# Designing a nanobody against UPF0102 protein KBC76_10005

The target is the bacterial UPF0102 protein KBC76_10005: MCPRSSREKGSIGEEIARKYLTEIGFTILDANFHARAGEIDIVAREGEELVFVEVKTAMGTTFGNPAYWVPHWKQRRIILASLTYAHRKGLAQAPMRFDVITVDPERKVFHVRDAFRA

The starting nanobody, numbered sequentially along its chain: QVQLQESGGGLVQAGGSLRLSCAASERLDSNYAVGWFRQGPGKEREFAAAIILGGDLTYYADSVKGRFTISRDNDKNTVYLQMNSLKPDDTAVYYCAANQGRYLVISRRDSSWDYWGQGTQVTVSS

Computed backbone of the complex, before any changes:
Amino acid sequence: MCPRSSREKGSIGEEIARKYLTEIGFTILDANFHARAGEIDIVAREGEELVFVEVKTAMGTTFGNPAYWVPHWKQRRIILASLTYAHRKGLAQAPMRFDVITVDPERKVFHVRDAFRA
Amino acid sequence: QVQLQESGGGLVQAGGSLRLSCAASERLDSNYAVGWFRQGPGKEREFAAAIILGGDLTYYADSVKGRFTISRDNDKNTVYLQMNSLKPDDTAVYYCAANQGRYLVISRRDSSWDYWGQGTQVTVSS
Repeated sequence: MCPRSSREKGSIGEEIARKYLTEIGFTILDANFHARAGEIDIVAREGEELVFVEVKTAMGTTFGNPAYWVPHWKQRRIILASLTYAHRKGLAQAPMRFDVITVDPERKVFHVRDAFRA
Repeated sequence: QVQLQESGGGLVQAGGSLRLSCAASERLDSNYAVGWFRQGPGKEREFAAAIILGGDLTYYADSVKGRFTISRDNDKNTVYLQMNSLKPDDTAVYYCAANQGRYLVISRRDSSWDYWGQGTQVTVSS
């Protein structure tokens, strides 16, 4: 089934990111988790770490150069959603990590491990 | 295999500026990510900044945001770290690191980087 909308385009980037993560040994636990405080694109596990992943799409080489990783307001929302996720799943004791994956227009994957901290 | 050589380190007074260079032994095309790490006295080596050359996407540690700027030469063999408003806490050996390939991984963990320079000393006096 081929996606047709801009929301489905974001899902294509997330599909590429999930496939990449699986290829390098992550276990995908959940996708598109929503809580009142925020949302998480991908929840995965690498070894003992619970990894929360933000997926970004780069808009080519002429797109503006971001000075920062993920804005602090979005970091806070992801962190709050991760705490909700961990509580609901009985994983509150797991070490947590926050990664960013960027997928460019040529579908190349750029992975930033431990991009920000709680 | 690419070889990296840092230069531009030295002694500078607080508030001053330095520009570090990382020269590569081969052309740095869009399949590279280049980063800077630093190790202060008695500290673990820590991430400072990185650039993905296939889009000029930049990433900075919180401790250097707004003061440091990573950039590249149009000739594509050199990456720069412009360091402004330097503080004594910026005193460290600065290392250039690089990754190349189909997947580009940037990490605050130095074990995720394939190629390393020998380091250049930056000393910021009060």

All structures and binding effects described here are predicted by computer, not measured in a laboratory.

Trial 1. Q: What happens with G54L in the binder's CDR2 loop, plus I106K and S107R in CDR3? A: Together they are predicted to impair binding. Neither the start nor the variant settles into a reliable position on the target, so contacts cannot explain the loss. The start remains the parent.

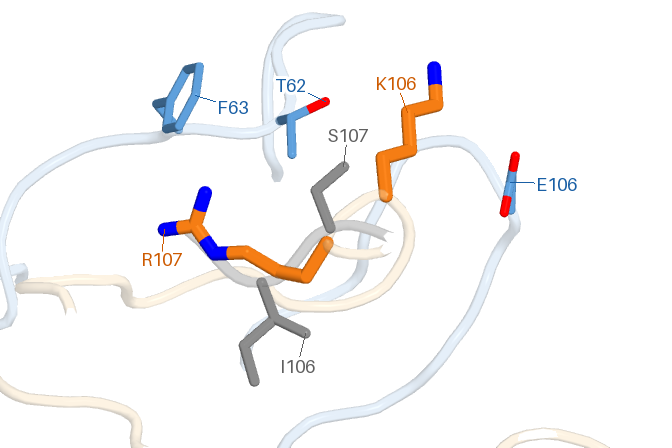
I106K and S107R near target T62, F63 and E106, with the old binder laid onto the new pose (old side chains gray, new ones orange, target residues blue). Each close-up shows one of several predicted models, with close polar atoms joined by dashes; some don't hold up in repeat predictions, and the text doesn't count them.

Trial 2. Q: What does S112D in CDR3 do? A: It brings a large predicted gain. The binder now has a credible pose, with its new aspartate forming a salt bridge to target R113. That charge pairing, which serine cannot offer, may anchor the loop. This variant becomes the parent.

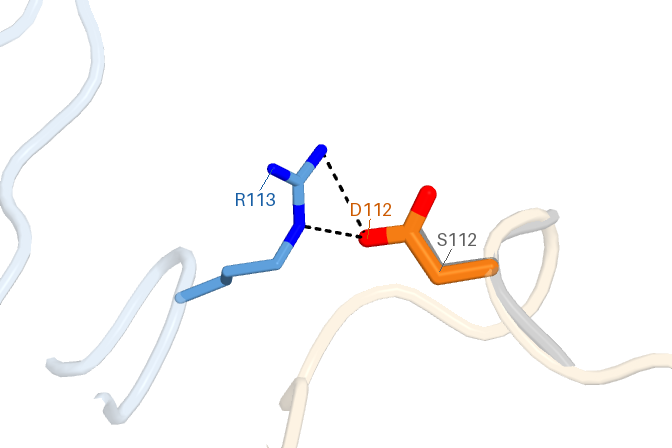
S112D and target R113, with the old binder laid onto the new pose.

Trial 3. Q: How does L104P in CDR3 fare? A: A much weaker binder is expected. The leucine rests against target F110 and makes a backbone hydrogen bond with target H111, whereas proline only grazes H111. The pose shifts, and binder L57 leaves target F63. Proline's rigid ring and missing amide hydrogen probably suit this backbone pairing poorly.

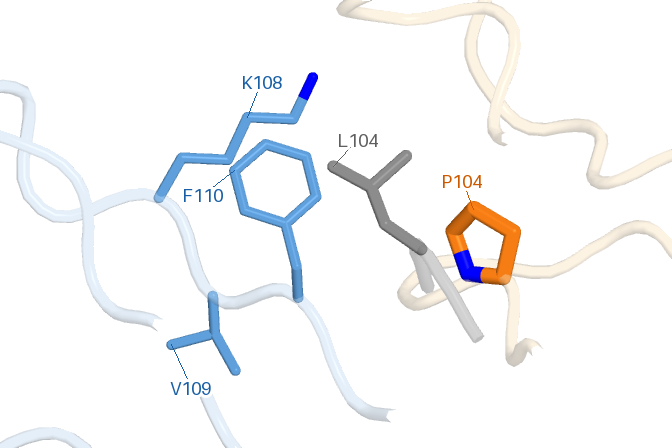
L104P with target K108, V109 and F110.

Trial 4. Q: What about S111R, also in CDR3? A: The replacement is predicted to impair binding. Serine has no lasting contact with the target, and arginine merely brushes target E49 without forming a salt bridge. These contacts leave the loss unexplained.

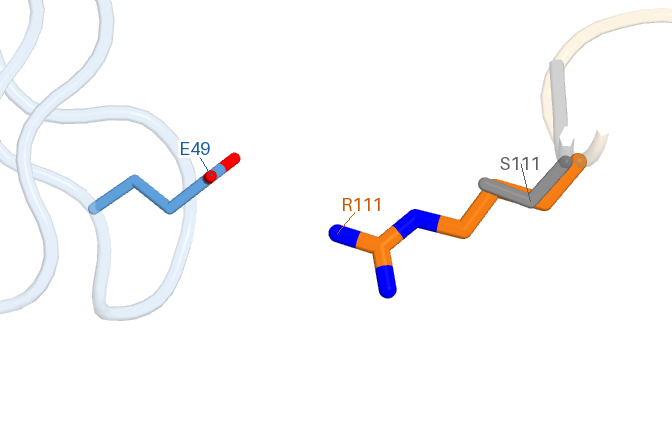
S111R with target E49.

Trial 5. Q: What follows from L104I, R108K and R109K in CDR3? A: The predicted loss is large, and no dependable pose remains. In the parent, binder L104 lies on target F110, binder R108 hydrogen-bonds to the backbone of target R113 and A115, and binder R109 forms a salt bridge with target E49. The replacements preserve greasiness and charge, so shape may matter, though none can be blamed individually.

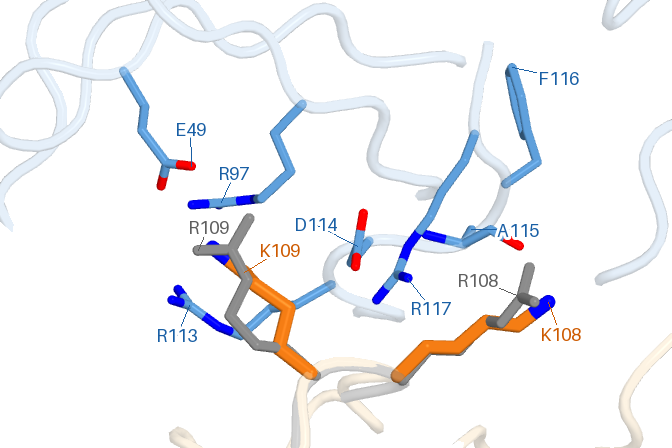
R108K and R109K laid onto the parent's pose, near target E49, R97 and R113 through R117.

Trial 6. Q: How does Y59R in CDR2 affect the design? A: It is expected to be a far weaker binder. Tyrosine packs against target V112 and hydrogen-bonds to the backbone of target A115. Arginine touches both but bonds to the backbone of target R113 and D114 instead. Meanwhile binder L57 and I106 lose their packing on target F63 and F110, respectively. The new bonds apparently cannot make up for the aromatic ring's fit.

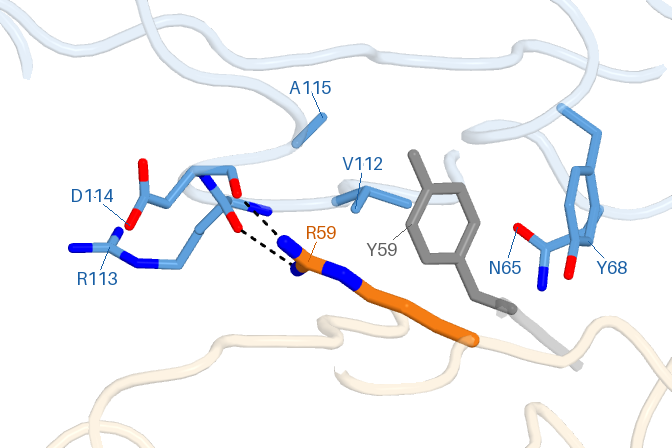
Y59R with target N65, Y68 and V112 through A115.

Trial 7. Q: What comes of I106M in CDR3? A: It is predicted to impair binding severely. Methionine keeps the backbone hydrogen bonds to target H111 and R113, but packs against target V112 instead of F110. Binder R108 also loses its backbone bond to target R113. The branched isoleucine may hold this stretch in place better than a longer, flexible side chain.

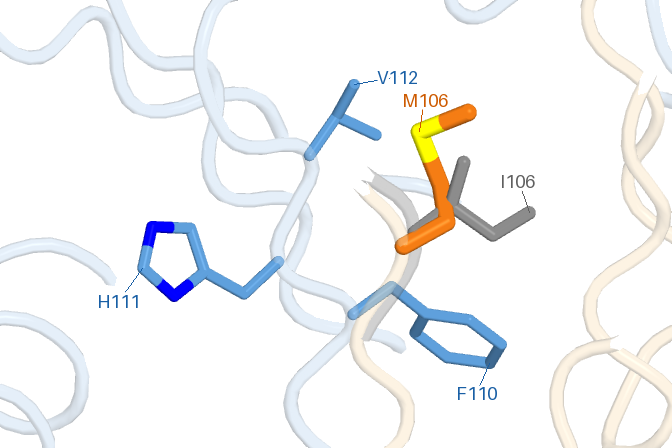
I106M with target F110, H111 and V112.

Trial 8. Q: And R108T in CDR3? A: A large loss is predicted, with the binder's placement becoming uncertain. The arginine lies along target D114 and A115 and hydrogen-bonds to the backbone of target R113 and A115. Short, branched threonine probably cannot cover the same stretch.

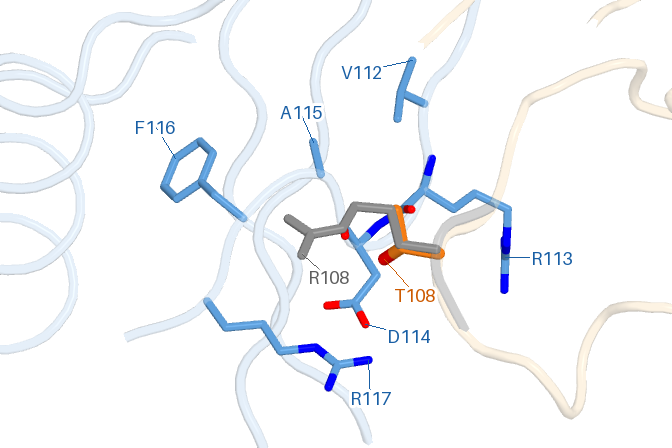
R108T laid onto the parent's pose, near target V112 through R117.

Trial 9. Q: Where does L104A lead? A: To a much weaker expected binder, with no reliable pose. Unlike proline, alanine could still offer an ordinary backbone to target H111, but it has little bulk to set against target F110. This suggests that the leucine side chain itself matters.

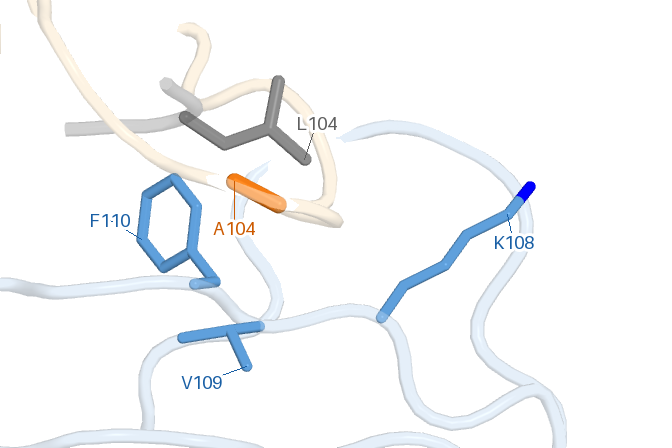
L104A with target K108, V109 and F110.

Trial 10. Q: What is the effect of Y103G in CDR3? A: The predicted loss is large. Tyrosine rests against Y20 and I24 on a target helix, while glycine keeps no stable contact. Removing the ring likely uncovers this hydrophobic patch and may loosen the loop.

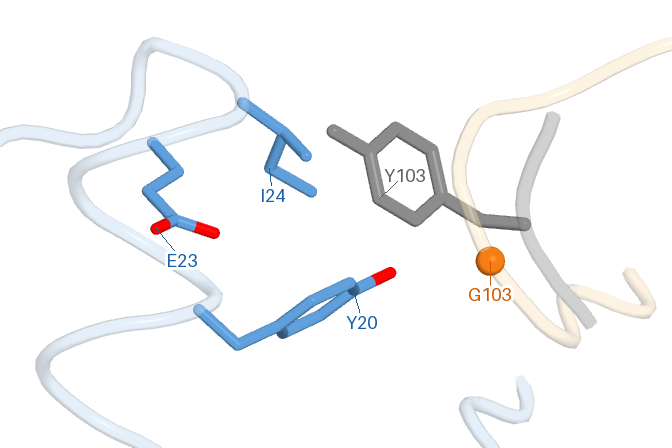
Y103G with target Y20, E23 and I24.

Trial 11. Q: How does L104N compare with the parent? A: It is predicted to impair binding greatly, and the pose becomes unreliable. Asparagine is near leucine in size but polar, so it is probably a poor partner for the ring of target F110.

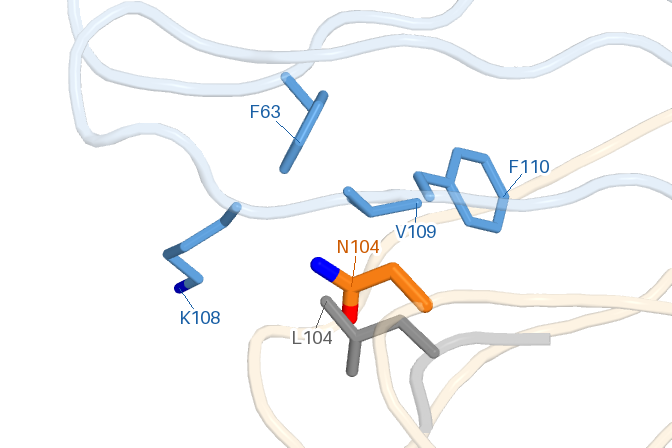
L104N laid onto the parent's pose, near target F63, K108, V109 and F110.

Trial 12. Q: What do Y103L, R108Y and R109Y do together? A: They give a far weaker expected binder with no convincing pose. The variant gives up the ring on target Y20 and I24, the arginine along target D114 and A115, and the charge that pairs with target E49. Any of these could contribute.

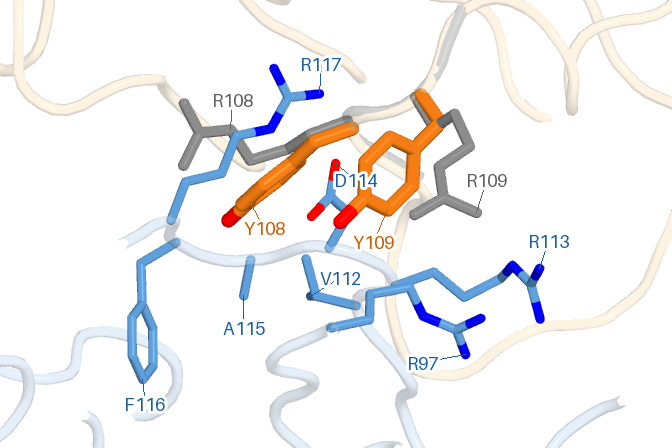
R108Y and R109Y laid onto the parent's pose, near target R97 and V112 through R117.

Trial 13. Q: What about Y103V, L104E and R108G? A: A large predicted loss follows, and the binder has no settled placement. Valine shrinks the group facing target Y20 and I24, glutamate puts charge where leucine meets target F110, and glycine removes the side chain along target D114 and A115. Their separate effects are unknown.

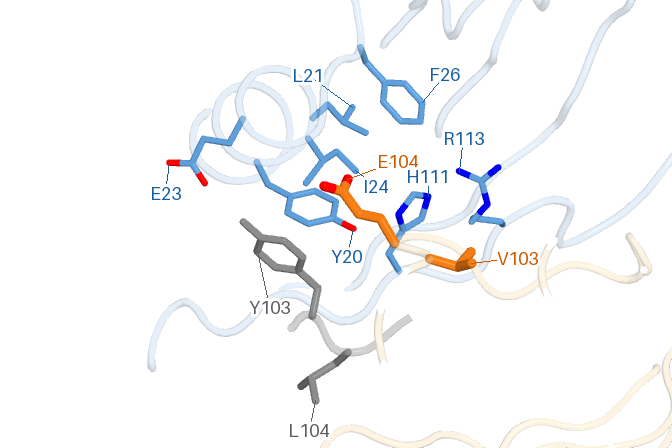
L104E and Y103V laid onto the parent's pose, near target Y20, L21, E23, I24, F26, H111 and R113.

Trial 14. Q: What happens with D29S in CDR1, L57P in CDR2 and W113Y in CDR3? A: The combination is predicted to improve binding. Binder positions 29 and 113 make no persistent target contact before or after, and proline packs against target F63 and F110 as leucine does. Binder R109 gains packing on target D114, while binder I52 leaves target F110. Proline might stiffen CDR2, but the contacts offer no clear explanation and no single replacement can take the credit. All three enter the new parent.

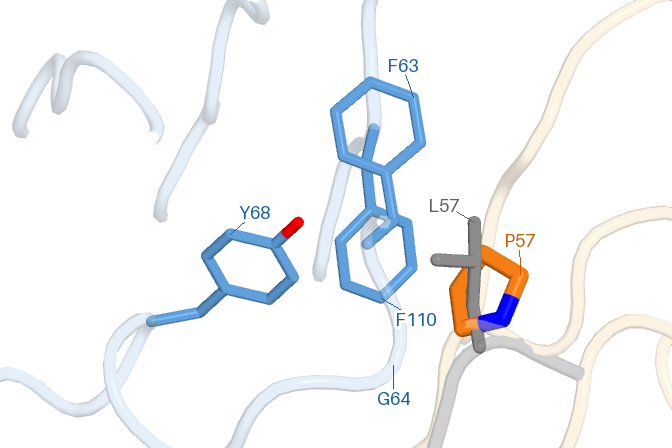
L57P with target F63, G64, Y68 and F110.

Trial 15. Q: How do T58S and Y59S in CDR2 fare alongside R109K in CDR3? A: The predicted loss is large, leaving no trustworthy pose. In the parent, binder T58 only skims target G64 and F110, but binder Y59 packs against target W69 and V112, and binder R109 forms salt bridges with target E49 and D114. Losing the ring or arginine's broad charged tip could each be costly, though this trial cannot separate them.

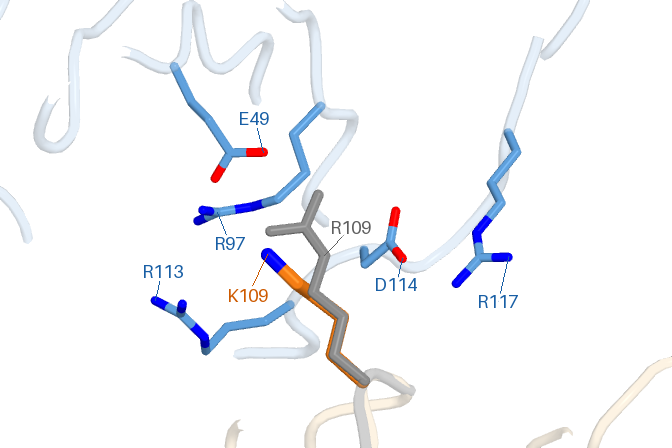
R109K laid onto the parent's pose, near target E49, R97, R113, D114 and R117.

Trial 16. Q: What does G55E in CDR2 do? A: A stronger binder is expected. Glycine makes no lasting contact, whereas glutamate lies against target K108 and forms a salt bridge with it. Binder I52 returns to target F110, although binder R102 loses its salt bridge with target E23. The new charge pair plausibly outweighs that cost, and the replacement is kept.

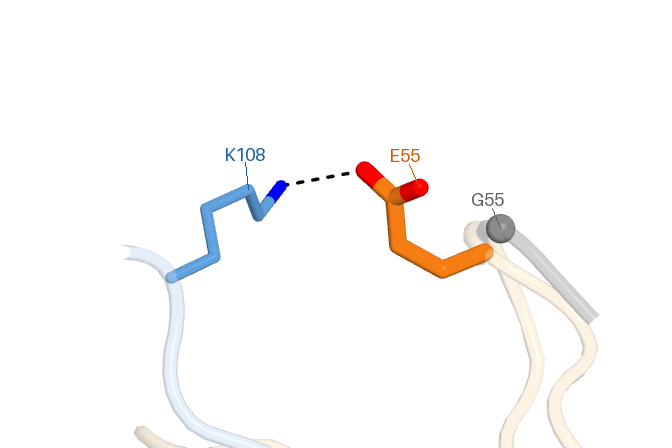
G55E with target K108.

The best design overall carries D29S, G55E, L57P, S112D and W113Y. It has a confidently modelled interface and is expected to be a much stronger binder than the start.

Its sequence: QVQLQESGGGLVQAGGSLRLSCAASERLSSNYAVGWFRQGPGKEREFAAAIILGEDPTYYADSVKGRFTISRDNDKNTVYLQMNSLKPDDTAVYYCAANQGRYLVISRRDSDYDYWGQGTQVTVSS

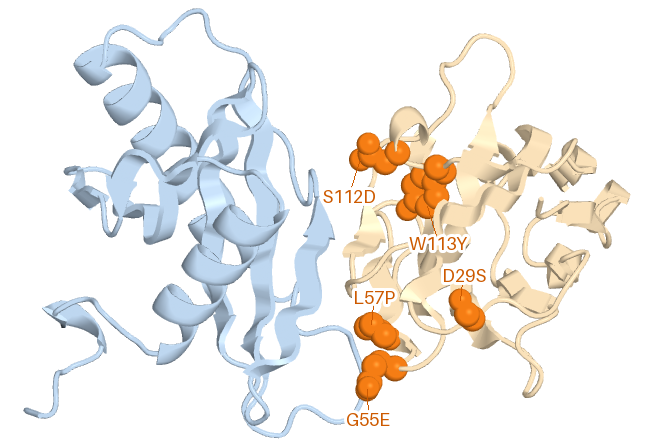
The final complex, with the target pale blue, the binder pale orange and side chains that differ from the start as orange spheres.

For this target, the predictions favor a CDR3 that runs along the strand containing target F110 through R113, with binder L104, I106 and R108 pairing backbone to backbone. They favor leucine at binder 104 and isoleucine at 106 against target F110, which binder I52 and P57 also cover. Tyrosine suits binder 103, against target Y20 and I24, and binder 59, against target V112 and A115.

Around this core, the predictions favor acidic side chains facing the target's basic ones: binder D112 with target R113, and binder E55 with target K108. They also favor keeping binder R108 along target D114 and A115. Binder R109, paired with target E49 and D114, looks worth keeping too, although it is only ever replaced alongside other residues.

The replacements to avoid, on these predictions, are proline or small or polar residues at binder 104, methionine at 106, glycine at 103, threonine at 108, and arginine at 59 or 111.